Fitting a nanobody to a tryptophan among charged side chains

A surface that mixes oily and charged side chains poses two problems at once. A binder must cover the nonpolar groups while finding partners for the polar groups it cuts off from water. Here the target is the MoaD-related C-terminal domain-containing protein of molybdopterin cofactor biosynthesis from Anaerolineae, and the binder is a 126-residue nanobody. All structures and outcomes below come from computation, and none is measured.

Target sequence: MRVEREIHGVPAWLLEEYLQSLGGEIGEGRIHGRGWEAWIEKIAPYRIGSLSVGRVRLTLEGDPVEIEQILDKLAWKTLRGGG

Starting nanobody: QVQLVESGGGLVQAGGSLRLSCAVSGRTSDLEASGWFRQAPGKEREFVAGILLEIGKTYVADSAKGRFTISRDNAKNSVYLQMDSLKPEDTALYYCAAAETDSIAGMLLEETYDYWGQGTQVTVSS

Predicted structure:
């Protein structure tokens, strides 16, 4: 199973810290967990008035059950103003 | 345009220490990470350590953990690699590199880095 998400207003290193807190380990340019792996690509930012908002694309690949659990936990940390 | 110049390499006995320096000059405003890579004779270039320049967060390869420390001095536009407890297998040409990424995982990949130094030789005798 492979899913992609655009995440706004969170720098790549912070998202990586979240993934590590969920059991991920950094290696080979990716983050590897039990039954899943992730990687992050920086996307061109967008503007809201005078503010520039950073964007990243998170890709998760692996076991569907593990990916859904990761996405649920990430939504809690990122959508509720994690950071 | 960005230029990187390494210094501090040399010959040292096993168990010794060296401090490598990387002077970064030019248009540095977009740089977000710097890293050290090394290449031993007959081997592929490998990641050693990286640092996110703004926040100072670091990552060190397993082969160097506990022995090597990366740091930076943003006022001097410089990055340092302190190498302690050196072993003969640390013998290599050491490169400083810089990138516009703020990804920790991305720092491990050669293709992430747009700017490279010429390298400084470190030789560890037994």
């Amino acid at each position: 199973m492979r899913v992609e998400r655009e995440i706004h207003g969170v720098p790549a290193w912070l998202l990586e810290e979240y993934l590590q807190s969920l059991g991920g380990e950094i290696g080979e340019g990716r983050i590897h967990g039990r039954g899943w792996e992730a990687w992050i690509e920086k996307i061109a930012p967008y503007r809201i008035g005078s503010l520039s908002v950073g964007r990243v694309r998170l890709t998760l690949e692996g076991d569907p059950v593990e990916i859904e659990q990761i996405l649920d936990k990430l939504a809690w940390k990122t959508l509720r103003g994690g950071g | 345009q960005v230029q990187l110049v390494e210094s501090g390499g040399g010959l040292v006995q096993a168990g010794g220490s060296l401090r490598l320096s990387c002077a970064v000059s030019g248009r540095t405003s977009d740089l977000e990470a710097s890293g050290w890579f090394r290449q031993a004779p007959g081997k592929e270039r490998e990641f050693v350590a990286g640092i996110l320049l703004e926040i100072g967060k670091t990552y060190v390869a397993d082969s160097a953990k506990g022995r090597f420390t990366i740091s930076r001095d943003n006022a001097k536009n410089s990055v340092y690699l302190q190498m302690d407890s050196l072993k003969p297998e640390d013998t290599a040409l050491y490169y400083c590199a810089a990138a516009e990424t703020d990804s920790i995982a991305g720092m491990l990949l050669e293709e992430t880095y747009d700017y490279w130094g010429q390298g400084t030789q470190v030789t560890v005798s037994s």

Residues are numbered sequentially along each chain, not by an antibody convention. The target offers W13, E16 and E17 on a helix, I26, R30 and K42 on strands, and G29 in a loop. The nanobody meets them with E32 in CDR1, with L52, I55, K57 and Y59 in CDR2, and with much of CDR3 from D102 to L109. In what follows, swapped residues always belong to the nanobody.

Round 1 makes the swap A105M in CDR3, where alanine lies against target G29 and R30 and hydrogen-bonds through its backbone to target E16. The modelled interface deteriorates sharply. The variant has no reliable placement on the target, which suggests too little room for methionine.

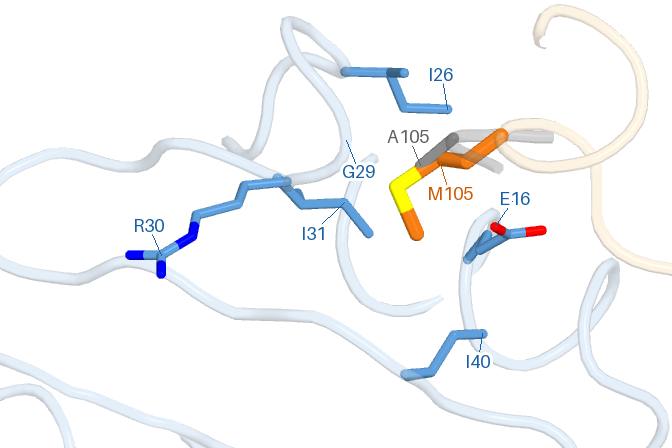
A105M near target E16, G29 and R30, with the old side chain gray, the new one orange and target residues blue. Here and below, any dashes link polar atoms that lie close in one sampled model; some don't hold up in repeat predictions, and the text doesn't count them.

Round 2 combines E32R, L52F and S103G. The original residues supply, respectively, a salt bridge to target K42, packing on target W13 and a hydrogen bond to target E16. Together the swaps make the modelled interface deteriorate. F52 still meets W13, but R32 finds no lasting partner and G103 only grazes the helix. Facing lysine with a positive charge and removing the serine hydroxyl are both plausible costs, though they cannot be separated.

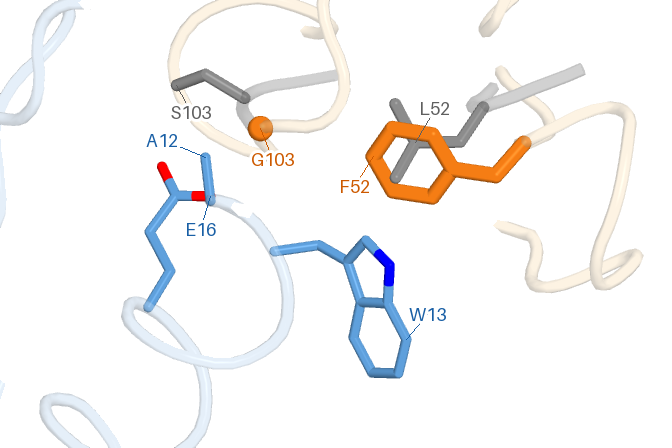
S103G and L52F beside target A12, W13 and E16.

Round 3 tries I104V. This CDR3 isoleucine rests on target W13 and I26, and its backbone bonds to target E16. The modelled interface improves, and the swap is kept. Valine preserves the backbone bond and the I26 contact but no longer packs on W13. The contacts do not explain the gain, although a shorter branched side chain may let the loop sit more easily.

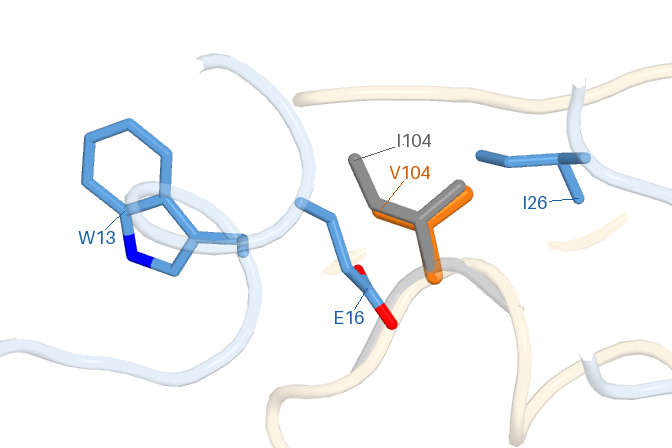
I104V among target W13, E16 and I26.

Round 4 applies L52F, I55F and A105K to the best design so far. L52 and I55 both cover target W13, while A105 adjoins target G29 and R30. A large deterioration of the modelled interface follows, leaving no dependable binding geometry. A long lysine at 105 is suspect after round 1, but the phenylalanines could also crowd the tryptophan.

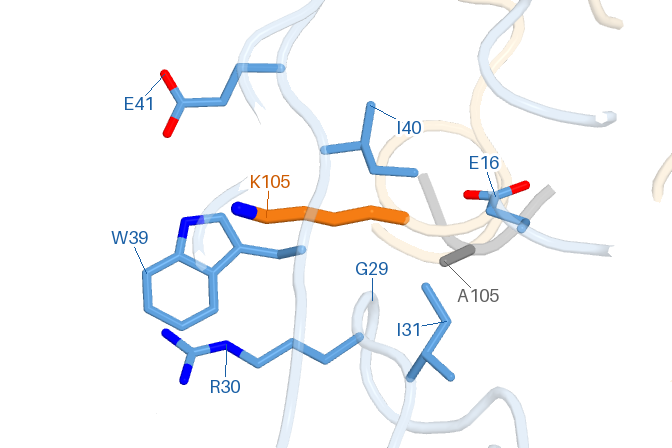
A105K near target E16, G29 and R30, with the variant superimposed on the earlier design's pose.

In round 5, T101D replaces a CDR3 threonine that has no consistent target contact. The modelled interface deteriorates. The aspartate only brushes target K42, while nanobody K57 stops packing on target E17 and nanobody Y59 loses its bond to the target I26 backbone. Proximity to an opposite charge is apparently not enough in this setting.

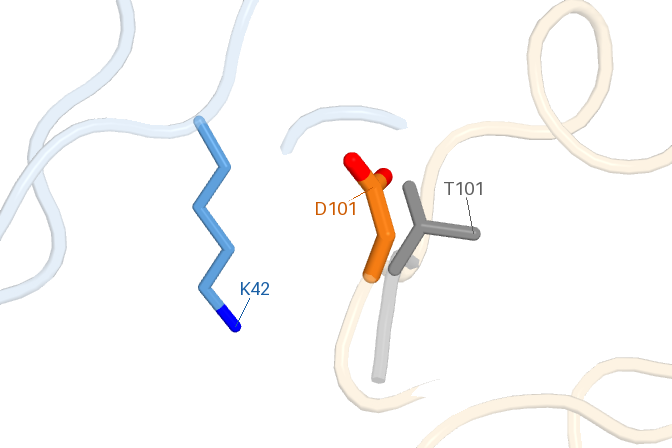
T101D beside target K42.

Round 6 tests V104A, shortening the side chain that contacts target I26. Here the modelled interface deteriorates. The backbone bond to target E16 survives, but the packing on I26 disappears and nanobody L108 leaves target G27. Of the three residues tried, valine seems to balance reach against bulk best.

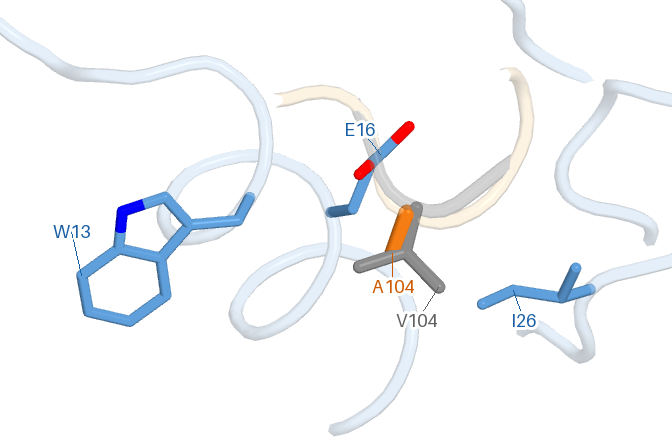
V104A with target W13, E16 and I26.

Round 7 introduces E32Y at the glutamate paired with target K42. The result is a deterioration of the modelled interface. Tyrosine lies against the lysine but cannot form a salt bridge, so the lost charge pairing is the likely cost.

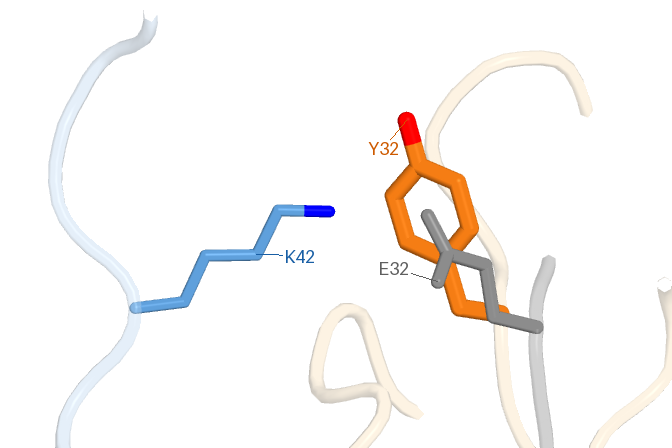
E32Y next to target K42.

Round 8 makes three CDR3 swaps, T101D, G106L and T112S. Neither threonine touches the target consistently, and the glycine only skims target E16. The modelled interface improves, and all three are carried forward. D101 lightly touches target K42, L106 grazes target G29 and I40, and S112 stays clear. Their neighbours gain packing, V104 on target W13, A105 on target I26 and L109 on target E28, while Y59 lets go of I26. The loop may have settled differently, but no single swap can take the credit. T101D was unfavorable alone, so either its effect depends on context or the others outweigh it.

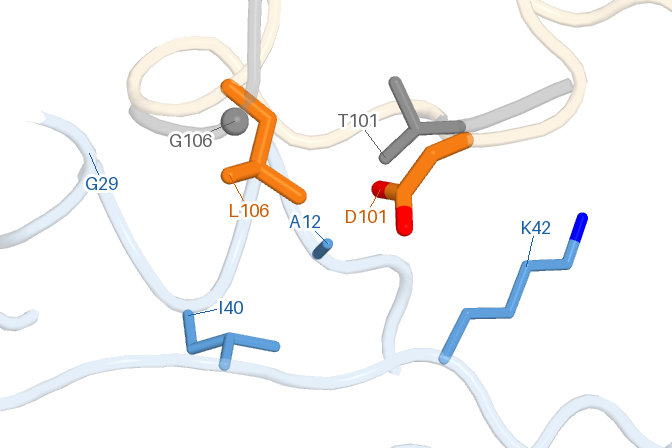
G106L and T101D with target A12, G29, I40 and K42.

Round 9 turns to S34G in CDR1, at a serine with no regular target contact. The modelled interface is essentially unchanged, and serine stays. Glycine makes no contact either, consistent with a position outside the binding surface.

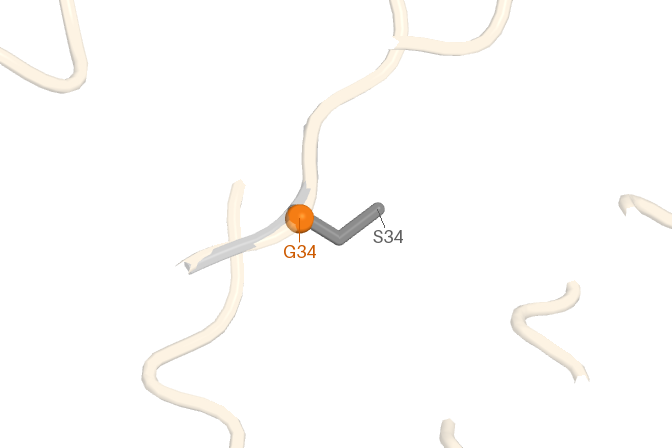
S34G, with no target residue close enough to draw.

Round 10 swaps the aspartate at the fringe of target K42, giving D101F. With this change the modelled interface deteriorates. Phenylalanine finds no stable partner. Nanobody V104 leaves target W13 and L109 leaves target E28 and G29, although other contacts form, including a backbone bond from A105 to G29. The ring probably disturbs the loop arrangement reached in round 8.

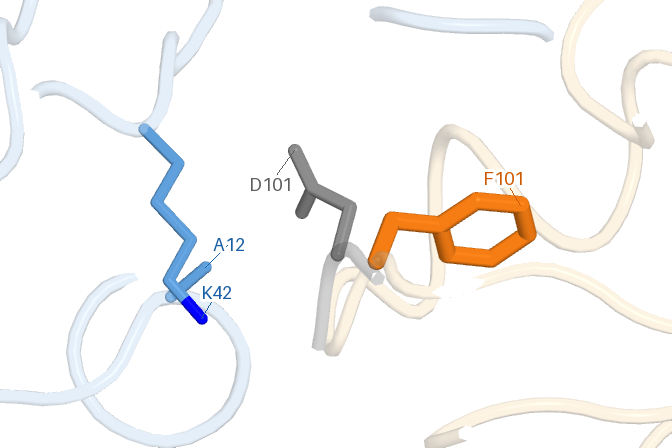
D101F near target A12 and K42.

Round 11 makes D102I. This CDR3 aspartate hydrogen-bonds to the backbone of target A12, packs on target W13 and forms a backbone-to-backbone bond with it. The modelled interface deteriorates severely. Isoleucine keeps the W13 interactions but loses the A12 bond, and the salt bridge from nanobody E32 to target K42 also breaks. Exposed backbone NH groups near the start of a helix suit a carboxylate, a role that a hydrocarbon presumably cannot fill.

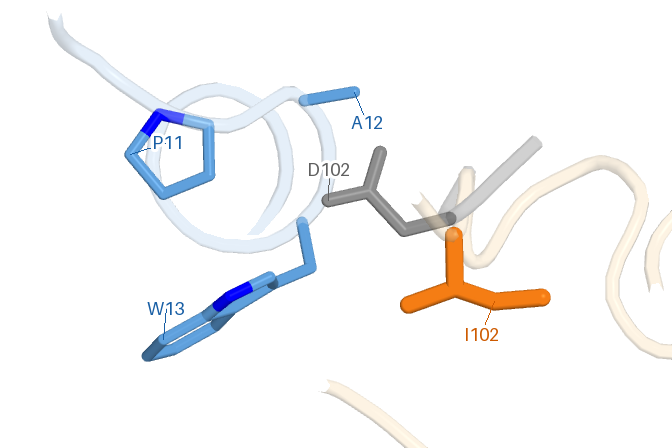
D102I against target P11, A12 and W13.

Round 12 tries D102M at the same contact with target A12 and W13. Again the modelled interface deteriorates greatly, this time without a credible docked arrangement. Since a flexible nonpolar side chain fails as well as a branched one, the missing polar group is a likelier cause than shape alone.

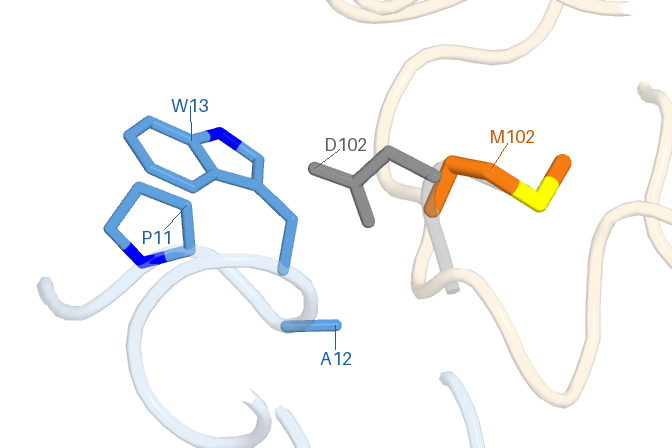
D102M with target P11, A12 and W13.

Round 13 joins K57T, S103T and L108D. K57 forms a salt bridge with target E17, S103 bonds to target E16, and L108 just reaches target I26. The deterioration of the modelled interface is large, and the nanobody's position becomes uncertain. Removing a positive charge and adding a negative one near acidic residues could be responsible, as could the added methyl group at 103.

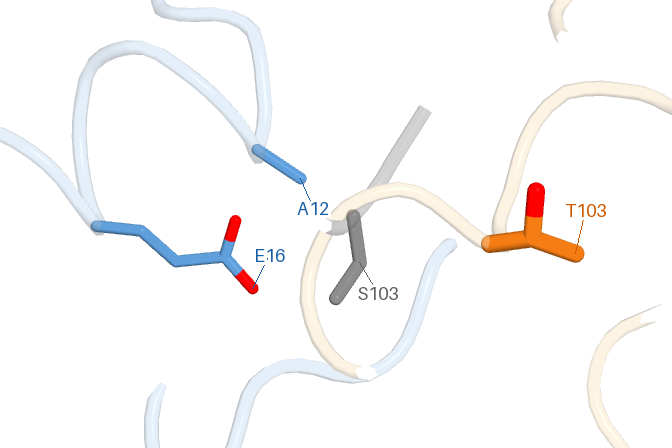
S103T near target A12 and E16, with the variant superimposed on the earlier design's pose.

Round 14 repeats E32Y on the best design so far, where E32 still pairs with target K42. The modelled interface deteriorates more steeply than in round 7. No trustworthy complex emerges, supporting the inference that this salt bridge helps hold the nanobody in place.

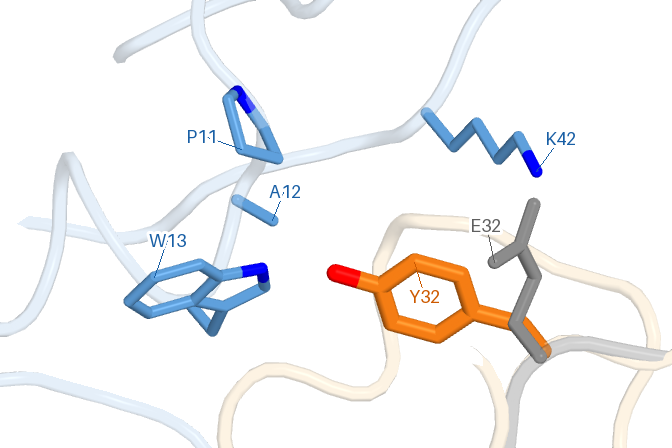
E32Y with target W13 and K42, the variant superimposed on the earlier design's pose.

Round 15 makes A99L near the base of CDR3, where alanine has no persistent target contact. The modelled interface improves, and leucine is retained. It makes no steady contact either, and nanobody A105 ceases to pack on target I26. The contacts leave this gain unexplained; better support for the loop is one possibility.

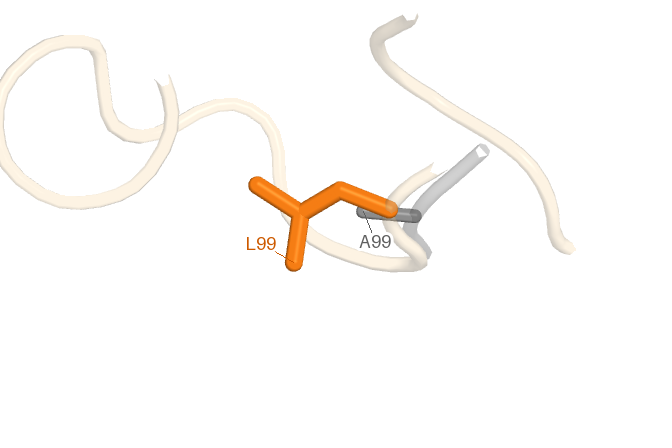
A99L, with no target residue near enough to be shown.

Round 16 tests A105N at the alanine that touches target G29 and bonds through its backbone to target E16. The modelled interface deteriorates markedly. Yet asparagine keeps those contacts, adds a hydrogen bond to E16 and packs on target I26 and R30. More contacts need not mean a better fit. Every enlargement tried here accompanies a large loss, suggesting that this spot needs a small residue.

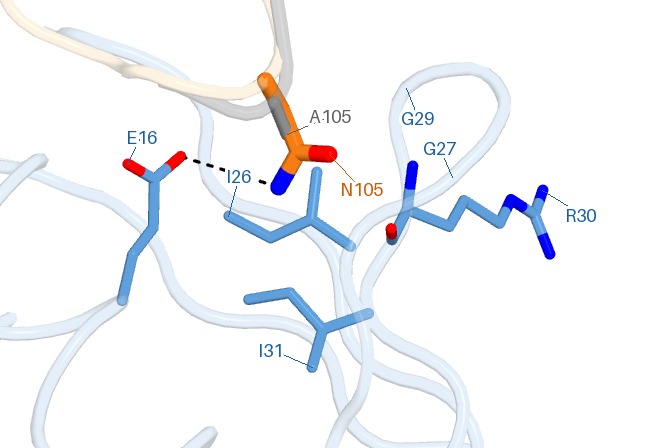
A105N among target E16, I26, G29 and R30.

The best design overall is that of round 15, carrying A99L, T101D, I104V, G106L and T112S. Its interface is predicted with confidence and is far better in the model than the starting one.

Final nanobody: QVQLVESGGGLVQAGGSLRLSCAVSGRTSDLEASGWFRQAPGKEREFVAGILLEIGKTYVADSAKGRFTISRDNAKNSVYLQMDSLKPEDTALYYCAALEDDSVALMLLEESYDYWGQGTQVTVSS

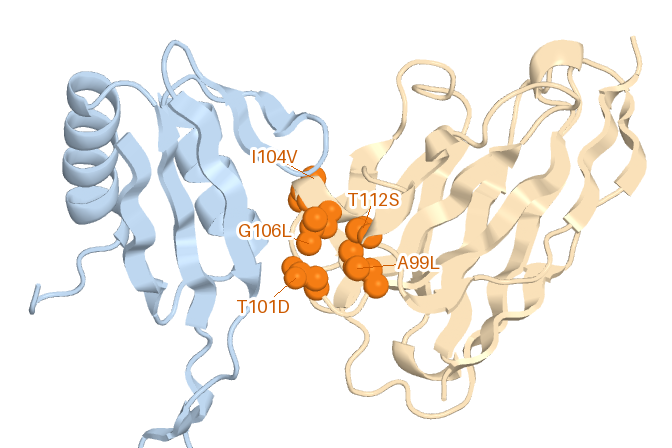
The final complex, with the target pale blue, the nanobody pale orange and the side chains that differ from the start as orange spheres.

The predictions favor a binder whose CDR3 fits closely against the target helix. Position 102 wants aspartate to meet the backbone at target A12, position 104 a medium branched side chain, best valine, against target W13 and I26, and position 105 a small alanine beside target G29. Glutamate at 32 should face target K42. The best design also keeps S103 bonded to target E16, K57 paired with target E17, and L52 and I55 on W13, though these are only tested in combination. The changes to avoid are bulk at 105, nonpolar residues at 102, an aromatic ring at 101, alanine at 104 and loss of the negative charge at 32. With those features in place, the predictions also reward some CDR3 swaps that make little or no contact with the target.